# Fitting a nanobody to a thioredoxin family protein

The target, a thioredoxin family protein from Methyloversatilis discipulorum, poses a mixed chemical problem. Its site combines greasy side chains on strands and a helix with exposed backbone and scattered charges. A binder has to cover the nonpolar surface without stranding the polar groups beside it.

Target sequence: MSLTVLCLCAEWCGTCRDFQTSFDEVSARRAADNCRWVDIEVHDELLARLDIEIESLPTLIILDDDGEVRFAGPIAPFLDVAMRLCRTADEGVLLADPDDVLVSRAPALVSALTDG

Starting nanobody (VHH): QVQLQESGGGLVQAGESLRLSCAASGGTLSSYDMGWFRQAPGKEREFVASILVSGVTLYAMDFVKGRFTISRDNSKNTLYLQMNSLKPEDTAVYYCAAGVEGFVFNRPDDYDYWGQGTQVTVSS

Computed backbone of the complex, before any changes:
Amino acid sequence: MSLTVLCLCAEWCGTCRDFQTSFDEVSARRAADNCRWVDIEVHDELLARLDIEIESLPTLIILDDDGEVRFAGPIAPFLDVAMRLCRTADEGVLLADPDDVLVSRAPALVSALTDG
Amino acid sequence: QVQLQESGGGLVQAGESLRLSCAASGGTLSSYDMGWFRQAPGKEREFVASILVSGVTLYAMDFVKGRFTISRDNSKNTLYLQMNSLKPEDTAVYYCAAGVEGFVFNRPDDYDYWGQGTQVTVSS
Repeated sequence: MSLTVLCLCAEWCGTCRDFQTSFDEVSARRAADNCRWVDIEVHDELLARLDIEIESLPTLIILDDDGEVRFAGPIAPFLDVAMRLCRTADEGVLLADPDDVLVSRAPALVSALTDG
Repeated sequence: QVQLQESGGGLVQAGESLRLSCAASGGTLSSYDMGWFRQAPGKEREFVASILVSGVTLYAMDFVKGRFTISRDNSKNTLYLQMNSLKPEDTAVYYCAAGVEGFVFNRPDDYDYWGQGTQVTVSS
């Protein structure tokens, strides 16, 4: 099973700039997964079209290969946090709240990014 | 420092609903990652659901999908677990727990403070 892991961030966010090295390490340790850094300013029209508002950064979105959202939301910006979320998603024991707006929009966001 | 007290357990028939409460004192509940766990006789504590400081909610996939809802009321400093369509296999002692580290937790060892537990018994 491979995950799709999006980290939504912005260049103006100091926490994001500090976290990028950690996310690069997540990508390296999880080479079989699709790990992507997503600049919310570069993709502002897509996010608006999908009615996605990101209120806190970094925001992580994790989908499994069946399209089930395992996590979507703000995270503490540490390597250990991101790695634990990915491992817990691998174990199949977490389900994100389907009534959460970001959770409901996440599959469409991933699809749009992979079509591009 | 935070102290947790569960309530709302009891005996119910299969198919009924029950809402558990976890009142927090000595600390502000919204400052913690909060979780519900359960333990049936002879089994280890199992993750049920969590609500993080950020507001993100997570559920155990295997037995709570679509039936249980975690929530909190910060004005009452109280965590809730709404349990619908209860089954005999949901019979357990239910515990609320609080963690200080801001990590996603599905293991009991990740939580620092625990309540005493409330018994839920679901008869067929």

Residues are numbered sequentially along each chain, not by an antibody scheme. All structures and changes in binding described here are computed, and none is measured.

At the start, the binder's CDR2 lies against target Phe71, Gly73 and Pro74 and, with the adjoining framework, makes backbone hydrogen bonds to target Val93, Leu95 and Asp97. CDR3 meets the helix bearing target Val81, Arg84 and Glu91. Each variant is built on, and compared with, the best design so far, called the working design.

## Y59F + D110Q

With the starting design as the baseline, Y59F + D110Q lowers predicted affinity. Binder Tyr59 in CDR2 bonds to the backbone of target Leu95 and rests against Asp97, while binder Asp110 in CDR3 forms a salt bridge with target Arg84. The swaps remove a hydroxyl and a negative charge. The variant cannot be placed reliably on the target, so its contacts are unknown, and neither swap is kept.

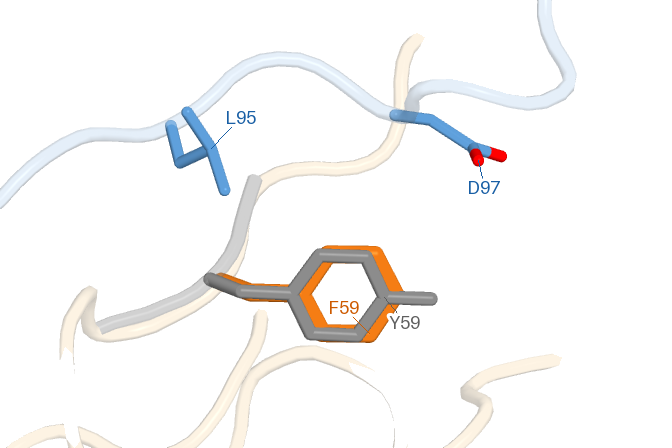
Y59F near target Leu95 and Asp97, with the old side chain gray, the new one orange and target residues blue. Here and below, any dashes link polar atoms that lie close in one sampled model; the text counts only contacts that most of the models share.

## F103V + D110L

The F103V + D110L variant is predicted to bind far less strongly than the working design. Binder Phe103 in CDR3 covers target Val81. Valine has much less reach, and leucine at 110 cannot pair with target Arg84. Either loss could matter, but no dependable complex emerges to show which. Both swaps are dropped.

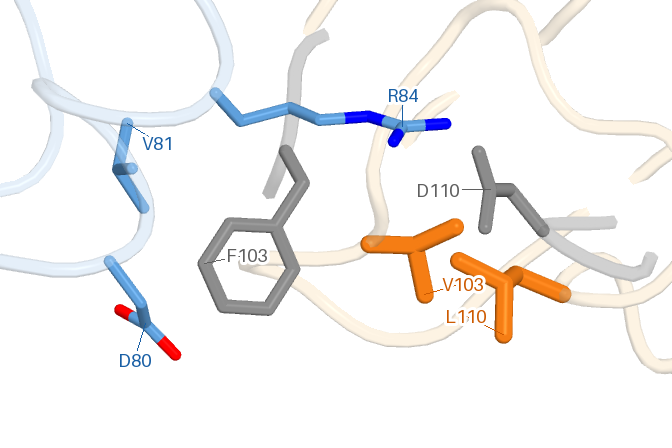
F103V and D110L beside target Asp80, Val81 and Arg84.

## N106H

Against the target, the N106H variant is predicted to perform better than the working design. Binder Asn106 in CDR3 only grazes target Thr88, Glu91 and Val93. Histidine settles against Thr88 and Val93 and hydrogen-bonds to Glu91, so a polar ring seems to suit this partly greasy, partly charged spot. Binder Phe103 also gains target Ala76, while binder Val56 and Leu58 lose target Gly73 and Leu94, respectively. His106 joins the working design.

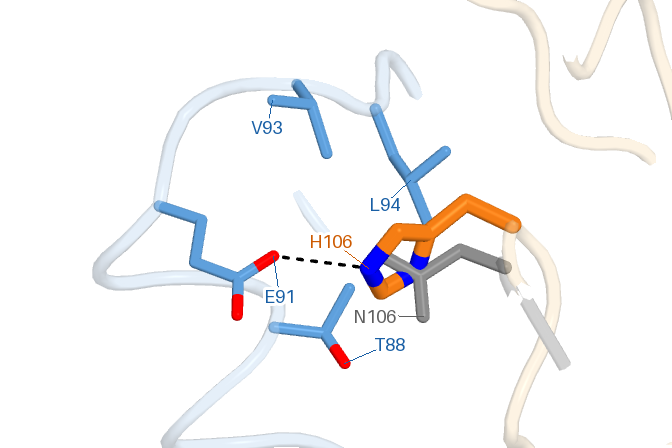
N106H among target Thr88, Glu91, Val93 and Leu94.

## L58M

The L58M variant is expected to show weaker binding than the working design. Binder Leu58 in CDR2 sits against target Phe71 and Ala96, both on strands. Methionine is also nonpolar, but unbranched and more flexible, and may fill this space less well. Its position in the complex is too uncertain to confirm that. Leu58 stays.

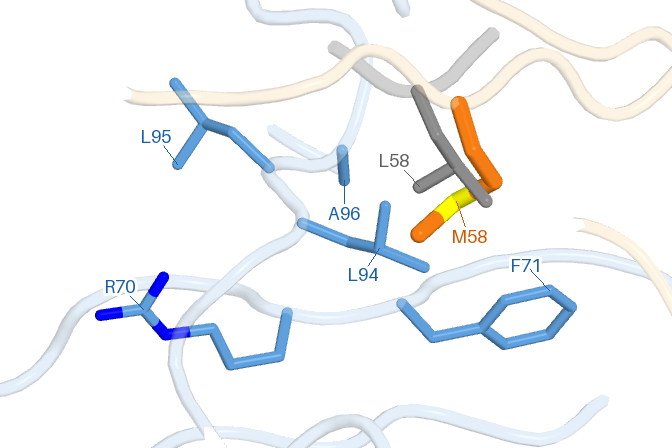
L58M near target Phe71, Leu94 and Ala96.

## V56F + F105G

V56F + F105G is computed to be strongly unfavorable for binding. Binder Val56 in CDR2 touches target Phe71, and binder Phe105 in CDR3 covers target Leu85 and Leu94. One swap adds bulk that may not fit, while the other removes a whole nonpolar side chain. No trustworthy structure results, and both are discarded.

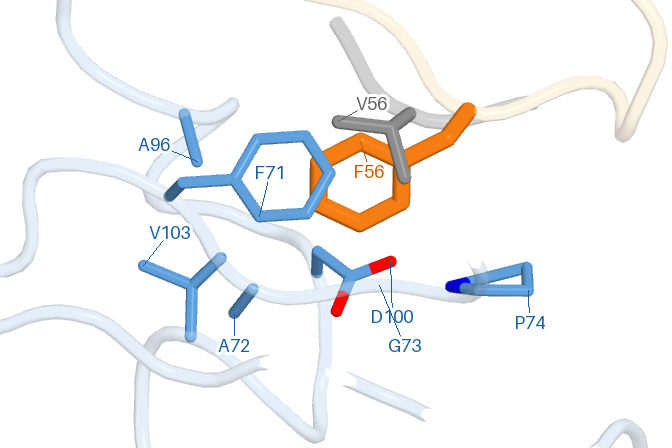
V56F near target Phe71, Gly73 and Pro74.

## T57I

With T57I, the binder's modelled hold on the target is tighter. Binder Thr57 in CDR2 hydrogen-bonds to target Asp97 through both backbone and side chain. Isoleucine keeps the backbone bond and replaces the other with close packing, and binder Val56 regains target Gly73. The hydroxyl thus appears dispensable, and isoleucine's preference for extended backbone may help. Ile57 is carried forward.

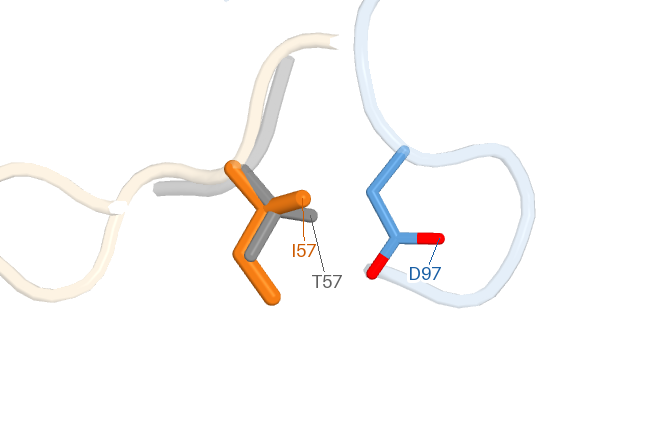
T57I beside target Asp97.

## S54T + E101D

Relative to the working design, S54T + E101D raises predicted affinity. Binder Ser54 in CDR2 touches target Pro74. Threonine keeps that contact and adds a hydrogen bond to the proline's backbone, perhaps because its methyl group helps orient the hydroxyl. Binder position 101 in CDR3 has no steady partner before or after, although binder Phe105 now reaches target Arg84. Both swaps are kept, with their separate contributions unresolved.

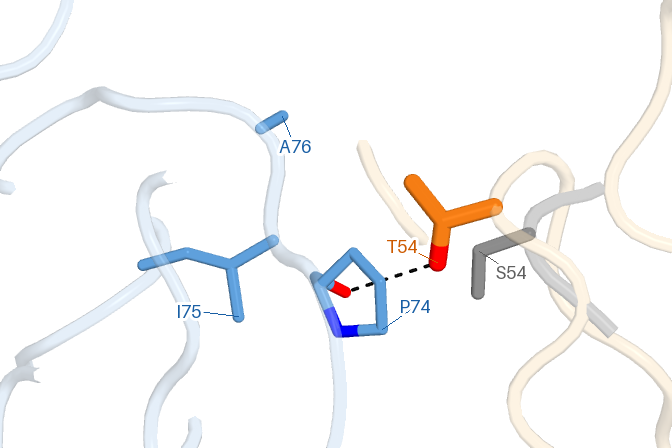
S54T near target Pro74, Ile75 and Ala76.

## T54S + F103L

The T54S + F103L variant is predicted to bind less strongly than the working design. Back as serine, binder position 54 loses its hydrogen bond and scarcely meets target Pro74. Binder Phe103 by now spans target Phe71, Ile75, Ala76 and Val81. Leucine retains only Val81, along with the bond from its own backbone to target Arg84. Binder Arg107 also comes close to that like-charged arginine. Any of these changes could contribute, and the pair is rejected.

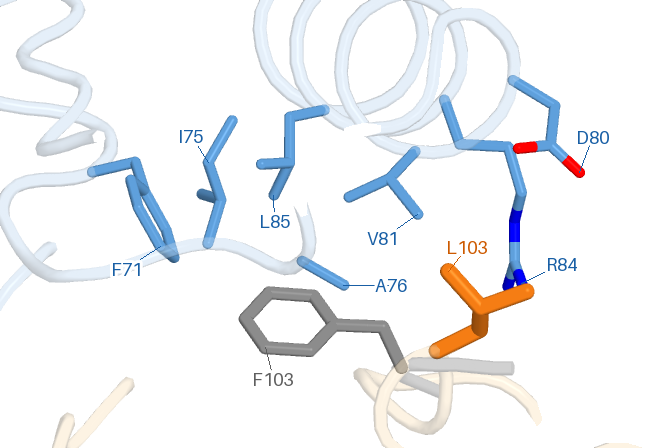
F103L near target Phe71, Ile75, Ala76, Val81 and Arg84.

## D33S

The D33S variant is expected to outperform the working design against the target. Binder position 33 in CDR1 makes no lasting target contact as either residue, so the effect appears indirect. Binder Asp101 gains a salt bridge with target Arg84, and binder Phe105 gains target Thr88 and Leu94. Removing the charge may let CDR3 settle differently, though the contacts do not show how. Ser33 is retained.

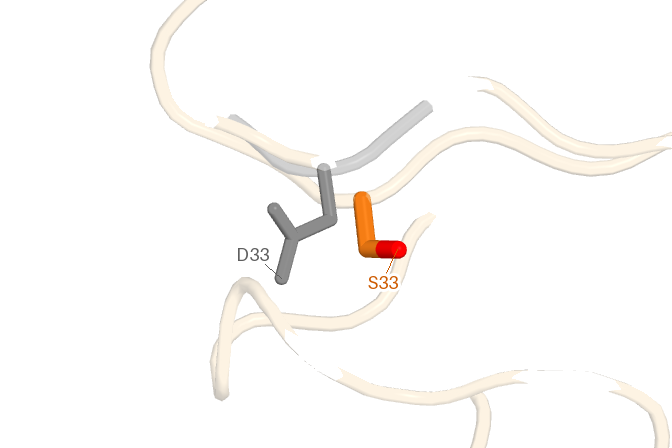
D33S, with no target residue close enough to be drawn.

## Y59W + G99A

The Y59W + G99A variant is predicted to bind more strongly than the working design. Like tyrosine, binder Trp59 pairs with the backbone of target Leu95 and lies against Asp97, but it adds a hydrogen bond to Asp97, for which its ring NH is a suitable donor. Binder Leu58 regains target Leu94, and framework Val64 meets target Leu95 and Pro98. Binder position 99 has no steady target contact either way, though alanine might stiffen the base of CDR3. The swaps go forward together, and neither can be credited alone.

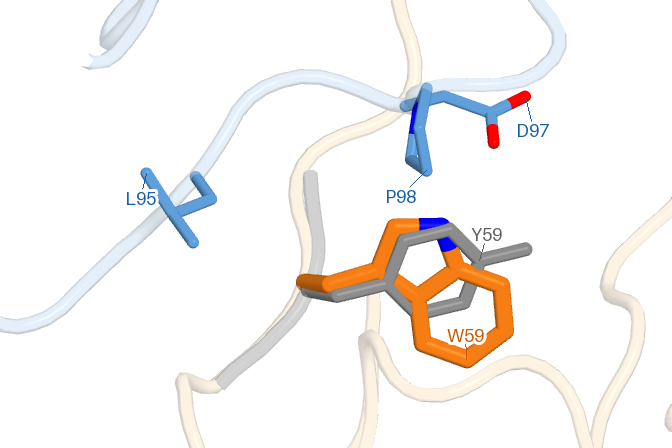
Y59W beside target Leu95, Asp97 and Pro98.

## F103M + H106R

F103M + H106R is predicted to be highly unfavorable for binding. Binder Phe103 covers target Ile75, Ala76 and Val81, while binder His106 bonds to target Glu91 and touches Val93 and Leu94. Arginine could in principle pair with Glu91, but both swaps trade rigid rings for flexible chains that may fit less snugly. The modelling finds no convincing placement, and both rings stay.

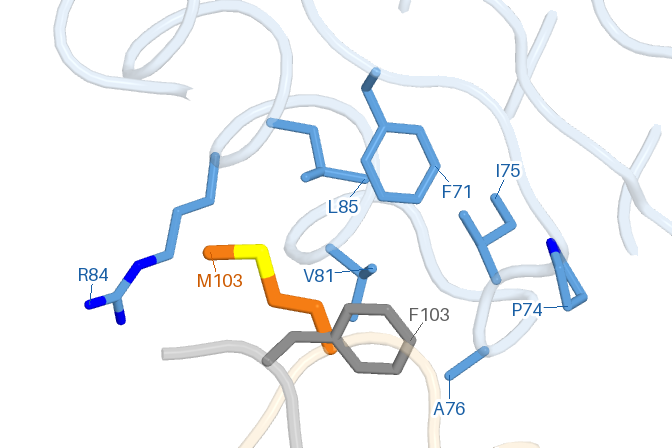
F103M near target Ile75, Ala76, Val81 and Arg84.

## F103L

With F103L alone, the computed hold on the target is looser. Leucine keeps the backbone bond to target Arg84 and lies along the helix at Val81, Arg84 and Leu85, but gives up Ile75 and Ala76 in the target's loop. Binder Leu52 also loses target Phe71. Nonpolar character alone seems insufficient here, since the ring bridges loop and helix. Phe103 remains.

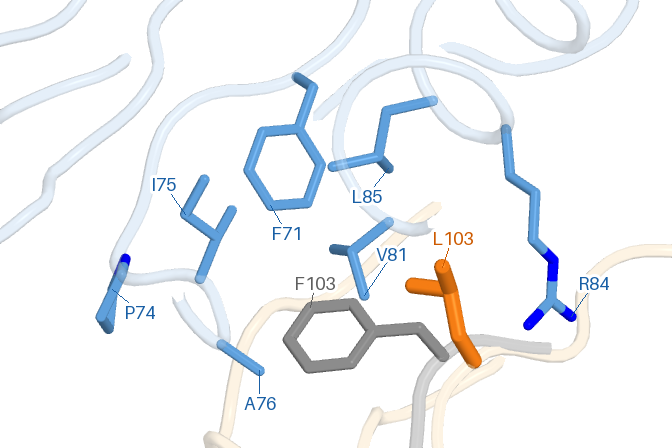
F103L among target Ile75, Ala76, Val81, Arg84 and Leu85.

## V104W

With the working design as the baseline, V104W sharply lowers predicted affinity. Binder Val104 in CDR3 only brushes target Arg84, whereas tryptophan presses against it. Binder Asp110 now takes over the salt bridge to Arg84 from Asp101, and binder Arg107 draws near that same positive charge. Binder Phe103 loses both target Ile75 and its backbone bond to Arg84. The large ring apparently gains its contact by disturbing its neighbors, and it is not kept.

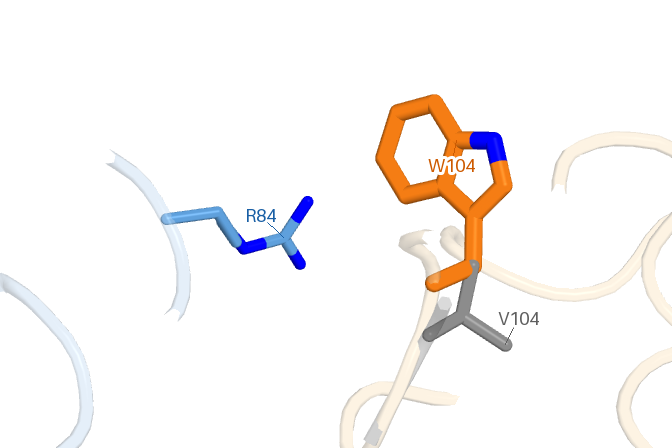
V104W beside target Arg84.

## F103E

The F103E variant is modelled as binding less strongly than the working design. Glutamate forms a salt bridge with target Arg84 and touches Val81, but loses Ile75, Ala76 and the backbone bond to Arg84. Binder Leu52 and Phe105 also lose target Phe71 and Thr88, respectively. An added charge pair does not seem to repay the lost nonpolar cover, so the swap is dropped.

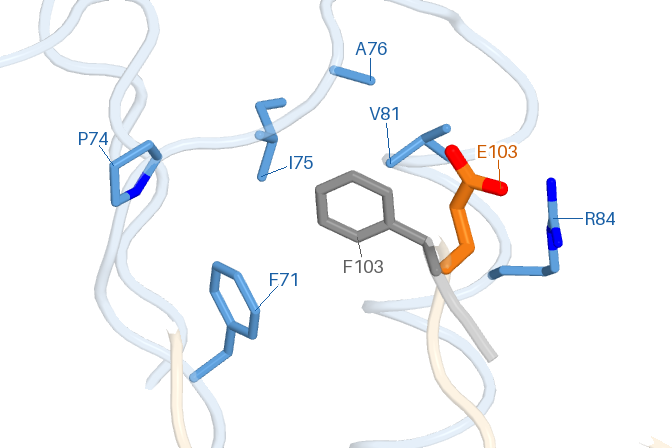
F103E near target Ile75, Ala76, Val81 and Arg84.

## V56M + F103Y

In the prediction, the V56M + F103Y variant performs far worse than the working design. Binder Val56 fits against target Phe71 and Gly73, where a longer chain may lack room. Tyrosine at 103 brings a hydroxyl to the largely nonpolar patch of target Ile75, Ala76 and Val81. The complex is too uncertain to reveal the cause, and neither swap is adopted.

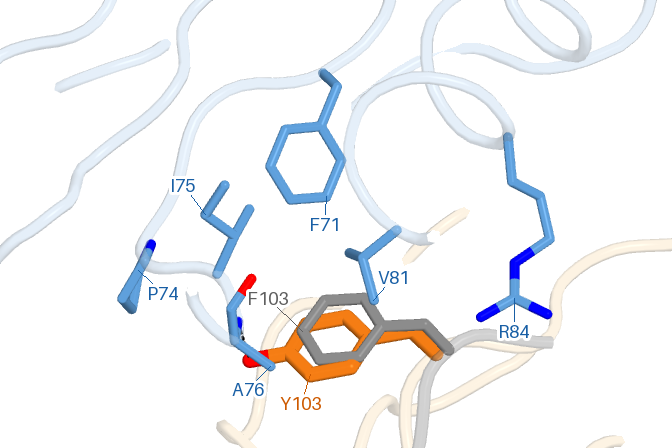
F103Y near target Ile75, Ala76 and Val81.

## T54I + F103L

The T54I + F103L variant is expected to show much weaker binding than the working design. Binder Thr54 touches target Pro74 and Ile75 and donates a hydrogen bond to the Pro74 backbone, which isoleucine's side chain cannot do. No reliable structure is available, but F103L alone costs less in this same design, suggesting that T54I adds to the loss. Both are set aside.

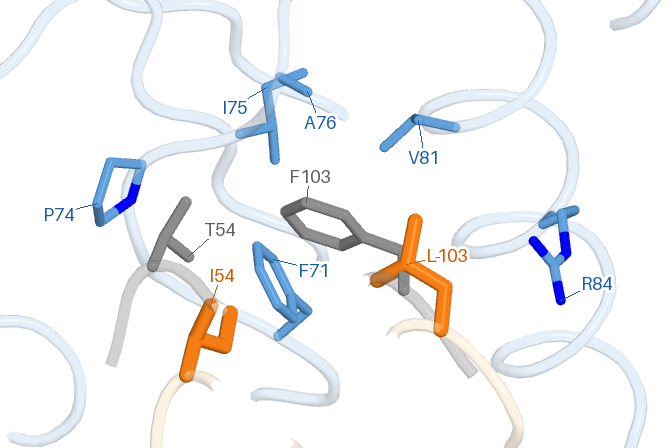
F103L and T54I near target Pro74, Ile75, Ala76 and Val81.

## F105I

F105I is predicted to be unfavorable for binding. Binder Phe105 stretches from target Arg84, Leu85 and Thr88 on the helix to Leu94 on a strand. Isoleucine reaches only Leu94, and the salt bridge from binder Asp101 to target Arg84 disappears. The broad ring probably both covers the helix and helps position the loop. Phe105 stays.

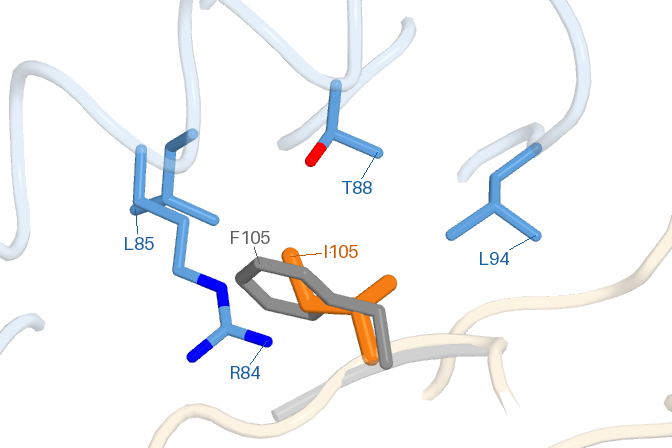
F105I among target Arg84, Leu85, Thr88 and Leu94.

## I57V + F103Y

I57V + F103Y loosens the binder's predicted hold on the target. Valine preserves isoleucine's contacts with target Asp97. Tyrosine preserves those of phenylalanine and adds a hydrogen bond to the backbone of target Ala76. Elsewhere, however, binder Leu52 loses target Phe71 and binder Trp59 loses its hydrogen bond to target Asp97. These losses may outweigh the new bond, though they cannot be assigned to one swap. Neither is kept.

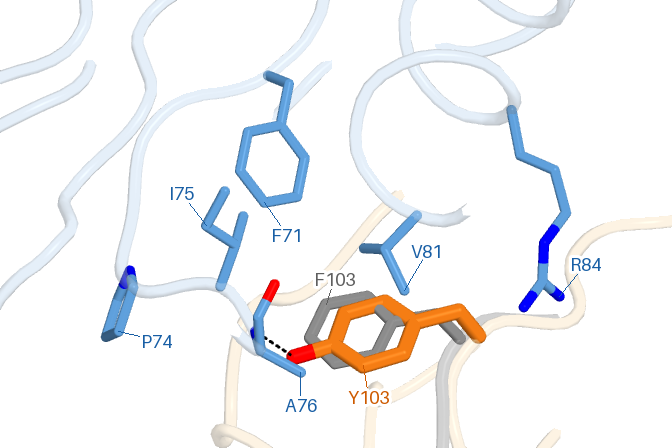
F103Y beside target Ile75, Ala76, Val81 and Arg84.

## The resulting design

The best design overall carries D33S + S54T + T57I + Y59W + G99A + E101D + N106H. It is predicted to bind far better than the starting nanobody, and its interface is modelled with confidence.

Final sequence: QVQLQESGGGLVQAGESLRLSCAASGGTLSSYSMGWFRQAPGKEREFVASILVTGVILWAMDFVKGRFTISRDNSKNTLYLQMNSLKPEDTAVYYCAAAVDGFVFHRPDDYDYWGQGTQVTVSS

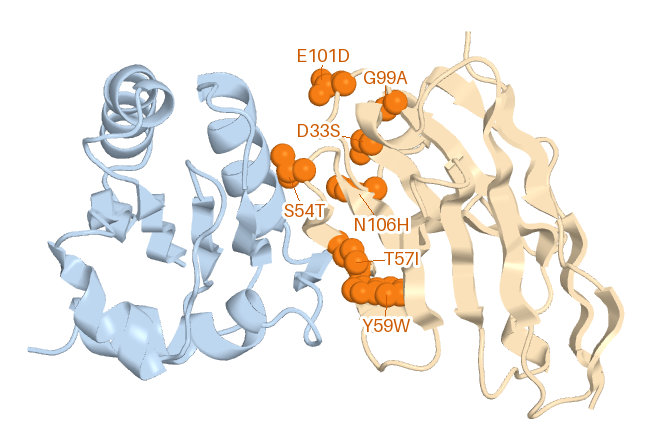
The whole final complex, with the target pale blue, the binder pale orange and side chains that differ from the start as orange spheres.

## What this target wants from a binder

Along the target's Val93 to Asp97 stretch, the predictions favor backbone pairing from binder positions 57, 59 and 61, with isoleucine at 57 and a large aromatic able to donate a hydrogen bond at 59. Branched nonpolar residues at binder 52, 56 and 58 cover target Phe71, and threonine at 54 offers a hydroxyl to the backbone of target Pro74.

On the helix side, they favor phenylalanine at binder 103 and 105, linking the helix to a target loop and strand, respectively. Histidine at binder 106 suits target Glu91 and its nonpolar neighbors, and aspartate at 101 pairs with target Arg84. Just off the interface, serine is preferred to aspartate at binder 33.

The predictions argue against giving up either phenylalanine, against methionine at 58 and tryptophan at 104, and, less directly, against lengthening Val56 or removing the hydroxyl at 54. They favor a new contact when the surrounding fit largely survives, especially around target Arg84.